Interviewer: How does a nanobody grip a surface that mixes greasy helical side chains, exposed backbone and scattered charges? That is the problem at this site on adenylosuccinate synthetase from a Tissierellia bacterium.

The target sequence is: MPGTKIDRVIGVVKAYSTCVGEGPFTAEWFGEEASRLREEGAEYGAATGRPRRVGPMDIVATRYGVTMQGATEVALTKVDILSYMEQIPICTQYELHGEKTDEFPFPAVIAEAKPVIEYMPGWQCDVSGCRNFDDLPKAAQEYILFIEKSIGCRISNISVGASRDAIIRR

The starting nanobody is: QVQLQESGGGLVQAGGSLRLSCAASGYSISTFIMGWYRQAPGKEREFVAAIGVGGKTYYADSVKGRFTISRDNAKNTVYLQMNSLKPEDTAVYYCAAFLFGEDTRLYWGQGTQVTVSS

Backbone model:
């Protein structure tokens, strides 16, 4: 496009995973874990009211998506939704045929992949009033920085609430 | 919901060429990462090629230099140009649409058969 340069592409990513549709979702939760996260995050289709499929942050899928979307930075949303958790689960790798990998497998085999879950300390406090990164509890800072490092893309915006003012820029 | 329909498969002699098309309906594919995958009898489905939202492409090593993925967002269609075909390229080829964002969405086509005779 002559005379116009697009040099910023912001990928929007939740602090956990959700999926719409019936395709594979390696780190998908079922049962009470899923129900609690869905309730806290209001994870229901806006038009349909159907529950979304939910799970922990999936580093493997997110890194792939960030790369293929050409994102230059990420807005990480719904960090406040994780405030109830004592420990924050993170899918850091997949296990396929007895072997672990942190590289996105081809979708044909992804249905057989199993998540490898690691945990980080939760913060268990209300963060919705935080407006600077340093206002966040240490555990939340460490969680966000771990995701940033793991996905290889700067997290420039962090949403801590539904209000458009509930955002941290860094 | 995105529906994907592949076409362009068929029988071709080794060294020949085919062009696969994947027509999408239900949604614009302009924000999707599009891809081609294939599955030979008795084998797992494998990655062939992907094209990102901004047009960045990736290829499996086995097809680099021979296959070209492209997209035409105005026609809501993705293509796979397959040149210098080999018998080991024989497979059912599937189109896939991946939406990366707050929600992950993955859609598959029904597949089209490609058979490369020696």
């Amino acid at each position: 496009m002559p005379g116009t340069k697009i040099d910023r592409v912001i990928g929007v990513v939740k602090a956990y995973s959700t999926c719409v549709g019936e395709g594979p979702f390696t780190a998908e939760w079922f049962g009470e874990e899923a129900s609690r996260l869905r309730e806290e995050g209001a994870e229901y289709g806006a038009a349909t009211g159907r529950p979304r499929r939910v799970g922990p942050m999936d580093i493997v899928a997110t890194r792939y998506g960030v790369t293929m979307q050409g994102a230059t930075e990420v807005a990480l949303t719904k960090v406040d939704i994780l405030s109830y958790m004592e420990q924050i689960p993170i899918c850091t790798q997949y296990e396929l045929h007895g072997e672990k990998t942190d590289e996105f497998p081809f979708p044909a085999v992804i249905a057989e992949a199993k998540p490898v879950i690691e945990y980080m300390p939760g913060w268990q406090c209300d963060v919705s009033g935080c407006r600077n990164f340093d206002d966040l509890p240490k555990a939340a800072q460490e969680y966000i920085l771990f995701i940033e490092k793991s996905i290889g893309c700067r997290i420039s915006n962090i949403s801590v609430g539904a209000s458009r003012d509930a955002i941290i820029r860094r | 919901q995105v529906q994907l329909q592949e076409s362009g498969g068929g029988l071709v002699q080794a060294g020949g060429s085919l062009r696969l098309s994947c027509a999408a309906s239900g949604y614009s594919i302009s924000t999707f990462i599009m891809g081609w995958y294939r599955q030979a009898p008795g084998k797992e489905r494998e990655f062939v090629a992907a094209i990102g939202v901004g047009g960045k492409t990736y290829y499996a090593d086995s097809v680099k230099g021979r296959f070209t993925i492209s997209r035409d967002n105005a026609k809501n269609t993705v293509y796979l140009q397959m040149n210098s075909l080999k018998p080991e390229d024989t497979a059912v080829y599937y189109c896939a649409a991946f939406l990366f964002g707050e929600d992950t969405r993955l859609y598959w086509g029904q597949g089209t058969q490609v058979t490369v005779s020696s």

Designer: Every structure and binding outcome here is computed, with no experiment behind it. Numbering runs sequentially along each chain, without an antibody scheme. Each variant mutates the incumbent, meaning the best binder so far.

Interviewer: In the binder's CDR3 loop, Gly101 grazes target Val12, while Glu102 contacts target Lys14 and hydrogen-bonds to Val12, Thr18 and Thr77. Is G101Y/E102D a predicted downgrade?

Designer: Yes, with no reliable pose. Tyrosine may crowd the loop, or the shorter aspartate may not reach its partners.

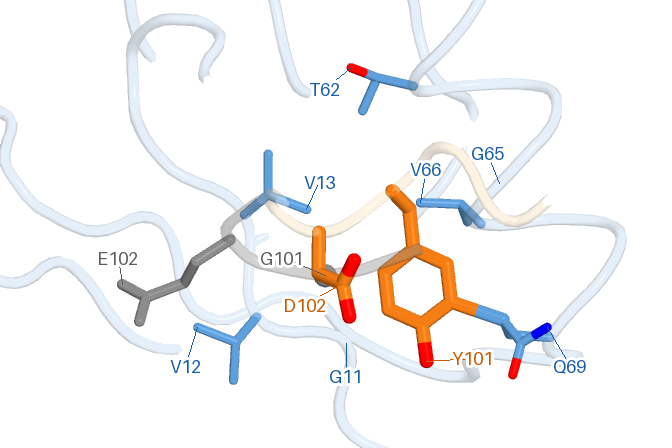
G101Y/E102D beside target Val12, Val13 and Gln69, with old side chains gray, new ones orange and target residues blue. In every panel, a dashed line is a polar contact in that particular model; a bond that most other predictions lack is treated as absent in the text.

Interviewer: Binder Val53, in CDR2, makes a backbone hydrogen bond with target Met68, and CDR3's Arg105 rests on target Val20. Does V53W/R105V retain, exceed or fall short of the incumbent's predicted binding?

Designer: It falls short, and its placement is uncertain. Tryptophan's bulk or the loss of arginine's reach could be responsible.

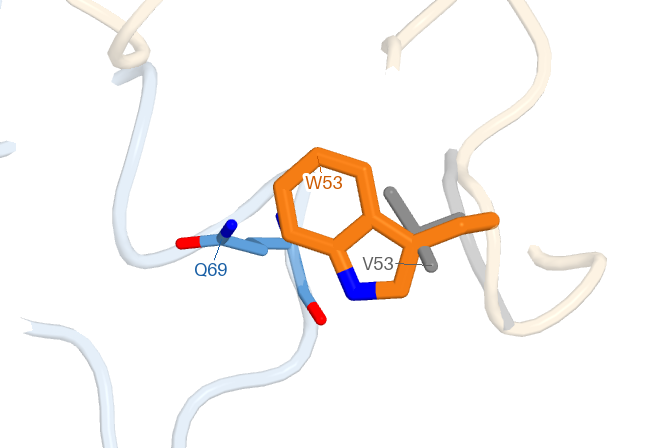
V53W, overlaid on the earlier pose, near target Gln69.

Interviewer: CDR1's Ile33 touches target Met68. CDR3's Phe100 lies against target Val13, Gly65, Val66 and Gln69. Is I33P/F100L expected to bind more tightly or more loosely?

Designer: More loosely, without a convincing pose. Proline might distort the backbone, and leucine might underfill the ring's space.

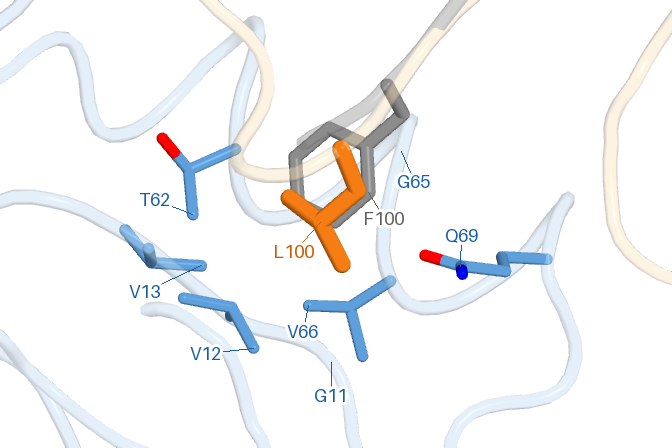
F100L among target Val13, Gly65, Val66 and Gln69.

Interviewer: In CDR3, Phe98 meets target Tyr64, and Thr104 pairs its backbone with target Thr18 and Val20. Does F98L/T104R show enhanced predicted affinity?

Designer: Yes, and it becomes the incumbent. Leu98 has no steady contact. Arg104 keeps the pairing, lies along target Cys19 and hydrogen-bonds to the backbone of Pro24. Its long chain and polar tip plausibly help, though neither mutation is isolated.

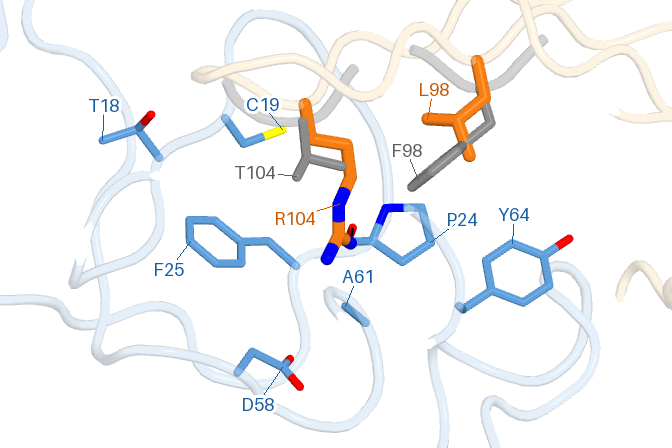
F98L/T104R with target Thr18, Cys19, Pro24 and Tyr64.

Interviewer: Binder Val53 now also touches target Gln69, and its CDR2 neighbor Lys56 skims target Met68. What is the predicted effect of V53S/K56R?

Designer: Neutral, so the incumbent stays. Ser53 keeps the backbone bond and adds a bond to target Gln69's backbone, while Arg56 reaches target Thr67. These gains may merely repay the cost of shedding water.

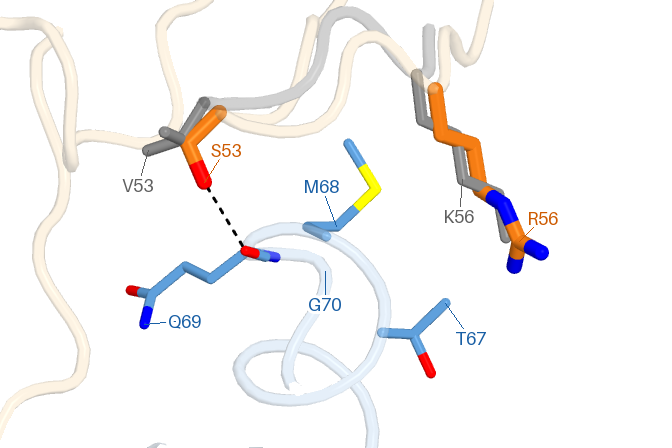
V53S/K56R beside target Thr67, Met68 and Gln69.

Interviewer: Binder Ile33 leans on target Met68, which CDR2's Ile51 only brushes. Does I33P/I51Q hold the target more firmly in the model?

Designer: No, far less firmly, with no dependable pose. Proline removes a backbone hydrogen-bond donor and glutamine adds polarity, so either could unsettle the binder's fold.

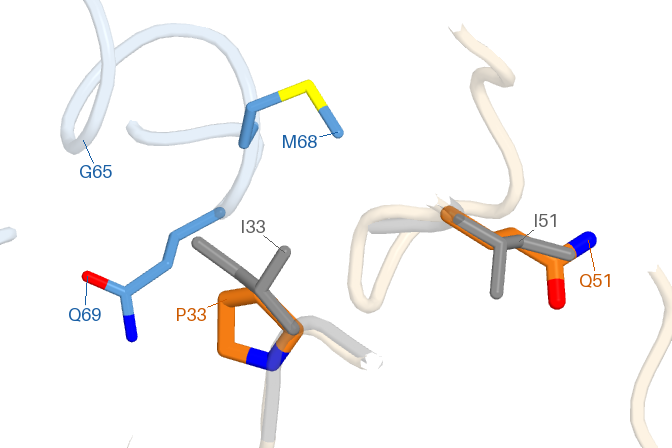
I33P/I51Q, overlaid on the earlier pose, near target Gly65, Met68 and Gln69.

Interviewer: CDR3's Leu99 scarcely reaches target Gln69. Should L99Y count as a downgrade?

Designer: No, the prediction is a lateral move, and Leu99 stays. Tyrosine makes the same glancing contact, so its ring apparently adds little here.

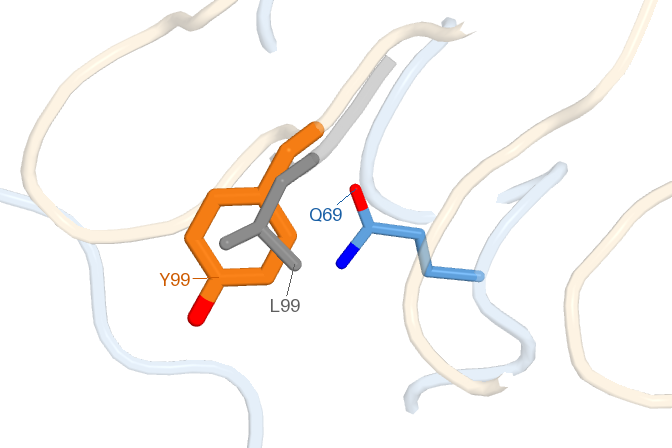
L99Y next to target Gln69.

Interviewer: Binder Val53 adjoins target Met68 and Gln69. Binder Glu102 contacts target Val12 and Lys14 and bonds to Thr77. Does V53I/E102D match, beat or trail the incumbent?

Designer: Its predicted binding trails, and the pose is unresolved. Both variants containing Asp102 lose ground, suggesting that glutamate's length matters, though each carries another mutation.

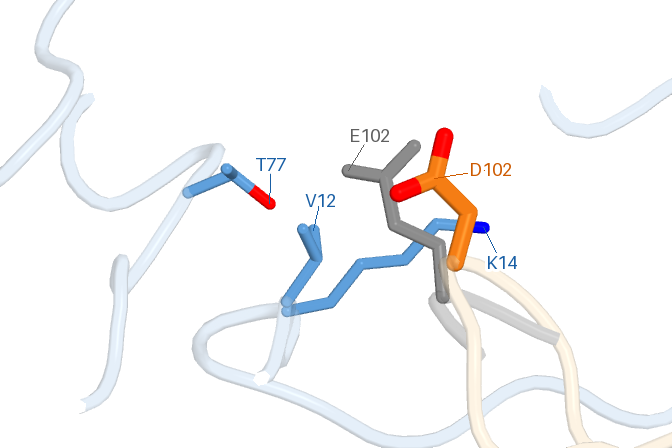
E102D with target Val12, Lys14 and Thr77.

Interviewer: V53R/L106R changes that same valine and CDR3's Leu106, which lightly touches target Val20, Glu22 and Gly23. Is modelled binding tighter or looser?

Designer: Looser, with no trustworthy placement. Arginine may be too large at binder position 53, but there are no contacts to settle the cause.

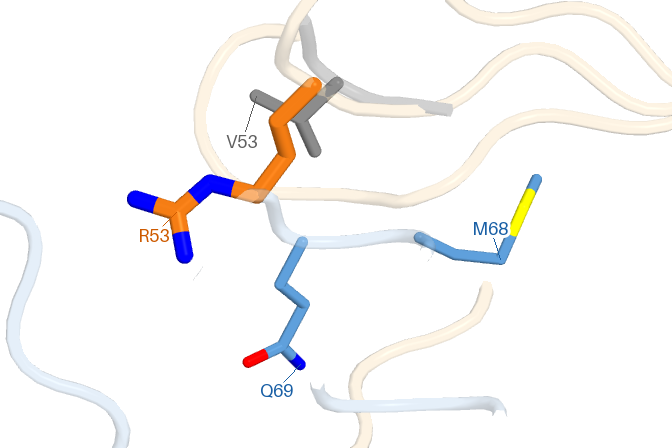
V53R beside target Met68 and Gln69.

Interviewer: Binder Ile33 and CDR2's Tyr58 both press on target Met68. Does I33T/Y58L enhance computed affinity?

Designer: No, it is diminished. Thr33 only grazes target Tyr64 and Met68, and Leu58 finds no consistent partner. Together they probably leave the greasy methionine less well covered.

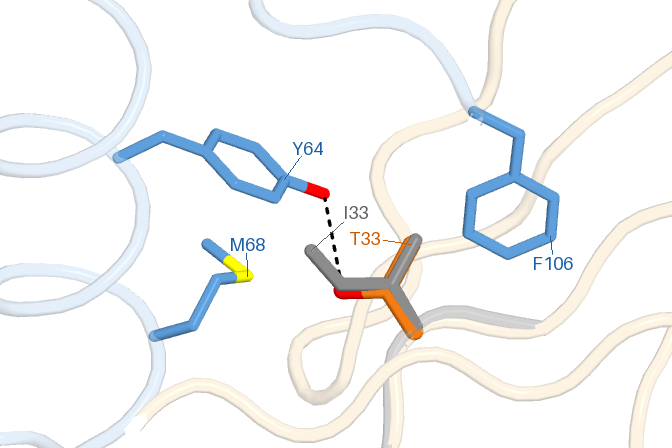
I33T near target Tyr64, Met68 and Phe106, with the old binder overlaid on the new pose.

Interviewer: What is the predicted effect of I33L alone, at that same contact with target Met68?

Designer: Neutral, and Ile33 stays. Leu33 shifts to target Phe106, seemingly trading one hydrophobic contact for another.

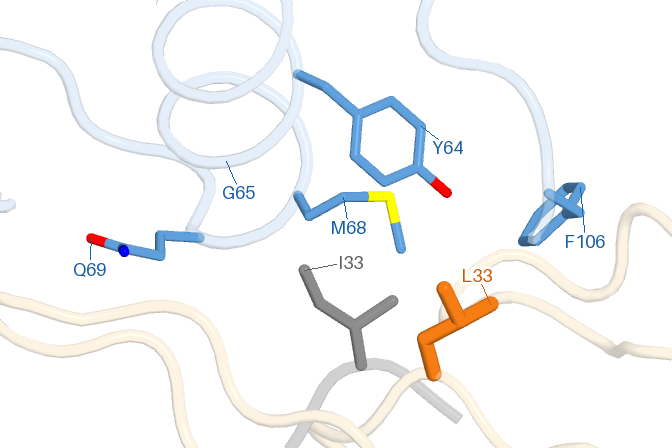
I33L with target Tyr64, Met68 and Phe106.

Interviewer: Binder Ile51 brushes target Met68. Binder Phe100 now covers target Ala61, Tyr64 and Gly65, with a backbone hydrogen bond to Gln69. Does I51D/F100A give a firmer predicted grip?

Designer: No, a much weaker one, lacking a credible pose. Alanine would leave the helix face uncovered, and aspartate may bury a charge within the binder.

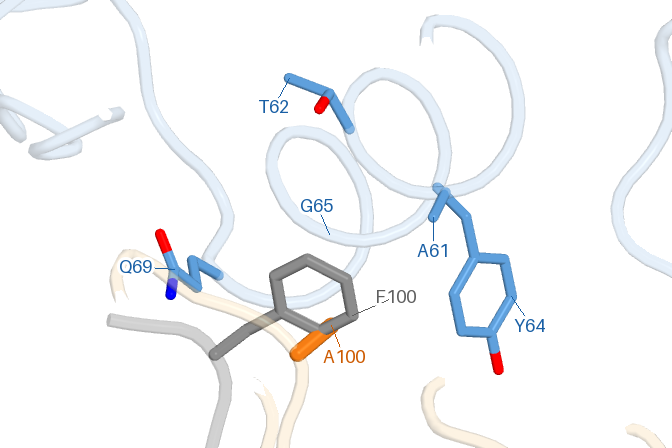
F100A against target Ala61, Tyr64 and Gly65.

Interviewer: A50L/F100E replaces that ring and CDR2's Ala50, which just reaches target Tyr64. Is that a predicted downgrade?

Designer: Yes, a large one, with no clear docking. Glutamate's charge probably suits this nonpolar patch poorly, and leucine may add crowding.

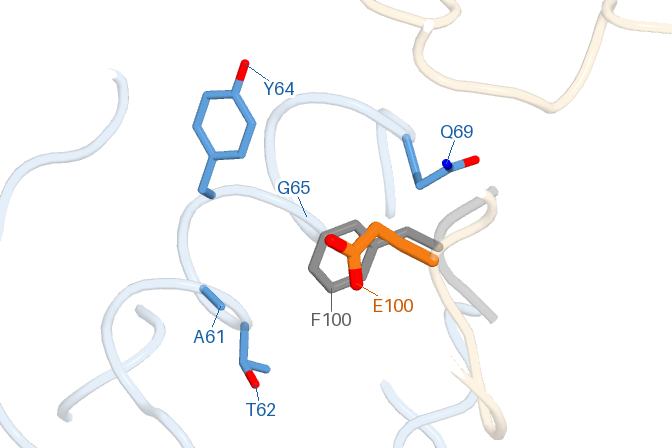
F100E near target Ala61, Tyr64 and Gly65.

Interviewer: F100Q changes only that helix-covering residue. Does it retain, exceed or fall short of the incumbent's modelled binding?

Designer: It falls far short, and no reliable pose emerges. Here the loss belongs to binder position 100 alone. A flexible, polar amide presumably cannot replace a broad hydrophobic ring lying over small helix residues.

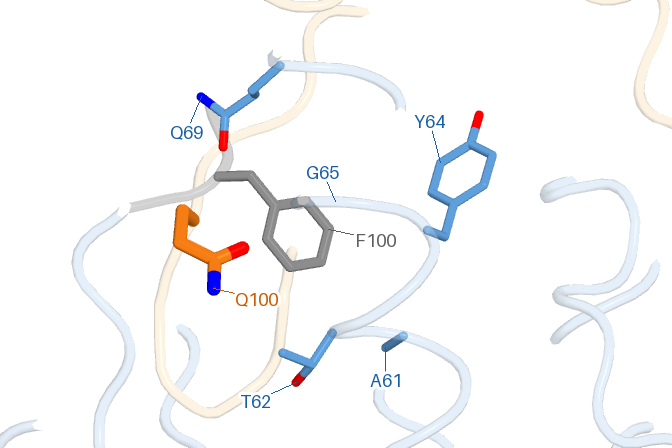
F100Q, overlaid on the earlier pose, with target Ala61, Tyr64 and Gly65.

Interviewer: F100M/R104Y alters the same ring and binder Arg104, which engages target Thr18, Cys19, Val20 and Pro24. Tighter or looser?

Designer: Looser by prediction, with an uncertain pose. Methionine is greasy but not flat, and tyrosine lacks arginine's charge and flexibility. Either could matter.

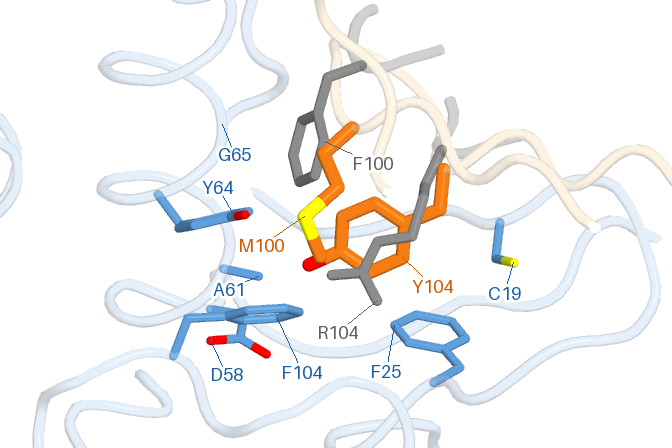
F100M/R104Y among target Cys19, Phe25, Asp58 and Tyr64.

Interviewer: Binder Tyr58 rests on target Met68. Does Y58L by itself enhance predicted affinity?

Designer: Yes, greatly, and it becomes the incumbent. Leu58 settles against target Tyr64, perhaps fitting the helix more snugly, though the contacts hardly explain so large a gain. This also implicates threonine in the I33T/Y58L loss: a harmful partner can hide a useful mutation.

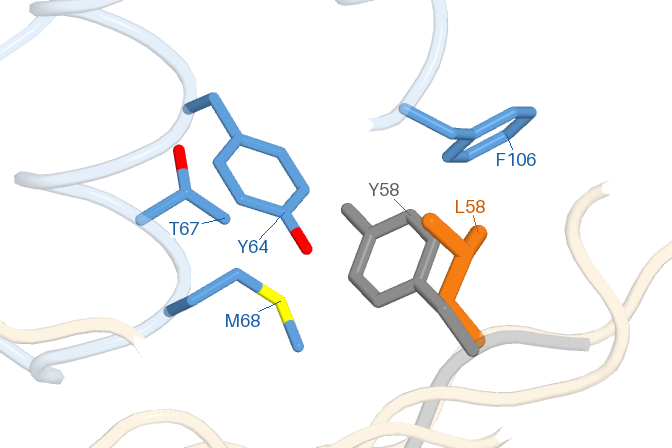
Y58L beside target Tyr64, Thr67 and Met68.

Interviewer: In this incumbent, binder Leu99 has no stable contact and binder Leu106 meets target Pro107. Does L99Y/L106V hold the target more firmly?

Designer: Yes, far more firmly in the prediction, and both mutations are carried forward. Tyr99 lies against target Gln69, Val106 meets target Pro24, and binder Glu102 regains its backbone bond with target Val12. Since L99Y was neutral in an earlier background, the smaller valine may let the loop reseat, but the credit cannot be divided.

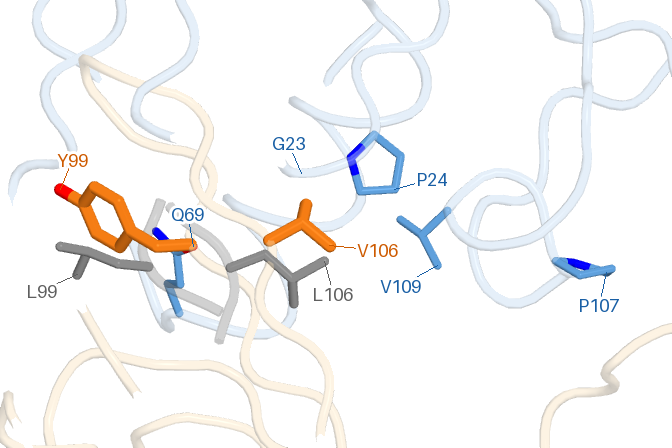
L99Y/L106V with target Pro24, Gln69 and Pro107.

Interviewer: Binder Leu58 now touches target Met68, and binder Tyr99 touches target Gln69. Is L58Q/Y99W a predicted downgrade?

Designer: Yes. Gln58 contacts target Met68 and hydrogen-bonds to Tyr64, and Trp99 still meets target Gln69, but the binder's framework Glu44 loses its hold on target His97. That loss, or the cost of burying an amide, may outweigh the new bond.

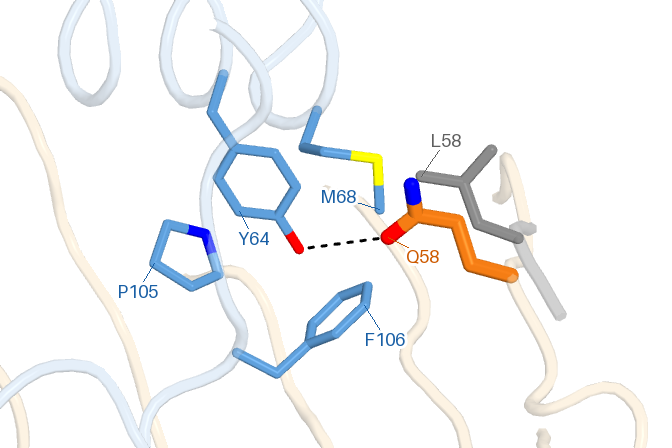
L58Q near target Tyr64, Met68 and Phe106.

Interviewer: Which design is best overall?

Designer: The one carrying Y58L/F98L/L99Y/T104R/L106V. Its modelled interface is confident, and its predicted binding is far better than the starting nanobody's.

Its sequence is: QVQLQESGGGLVQAGGSLRLSCAASGYSISTFIMGWYRQAPGKEREFVAAIGVGGKTLYADSVKGRFTISRDNAKNTVYLQMNSLKPEDTAVYYCAALYFGEDRRVYWGQGTQVTVSS

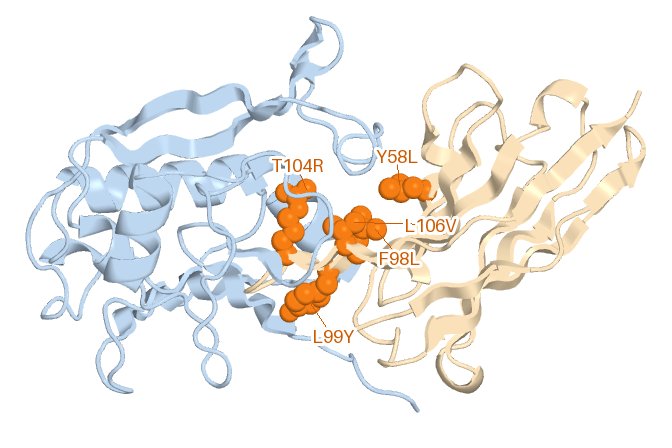
The whole final complex, with the target pale blue, the binder pale orange and side chains that differ from the start as orange spheres.

Interviewer: What does this target want from a binder?

Designer: The predictions favor hydrophobic cover for its helix and backbone pairing with its strands. The clearest case is binder Phe100, over target Ala61, Tyr64 and Gly65. Every variant replacing it fares worse, although only glutamine is tested alone. Around target Tyr64 and Met68, they favor leucine at binder position 58 and isoleucine or leucine at 33.

Along the strands, binder Glu102 pairs with target Val12, and binder Arg104 with target Thr18 and Val20. In the final model that arginine also forms a salt bridge with target Asp58. It arrives together with binder Leu98, just as Tyr99 arrives with Val106, so each is supported as part of a pair.

The predictions argue against polar replacements for binder Phe100 and against threonine at 33. More tentatively, because the mutations come in pairs, they disfavor proline at 33, polar residues at 51, side chains larger than valine at 53 and a shortened acid at 102. An extra hydrogen bond is no guarantee of better predicted binding, and near this helix a well-fitted nonpolar side chain is the favored choice.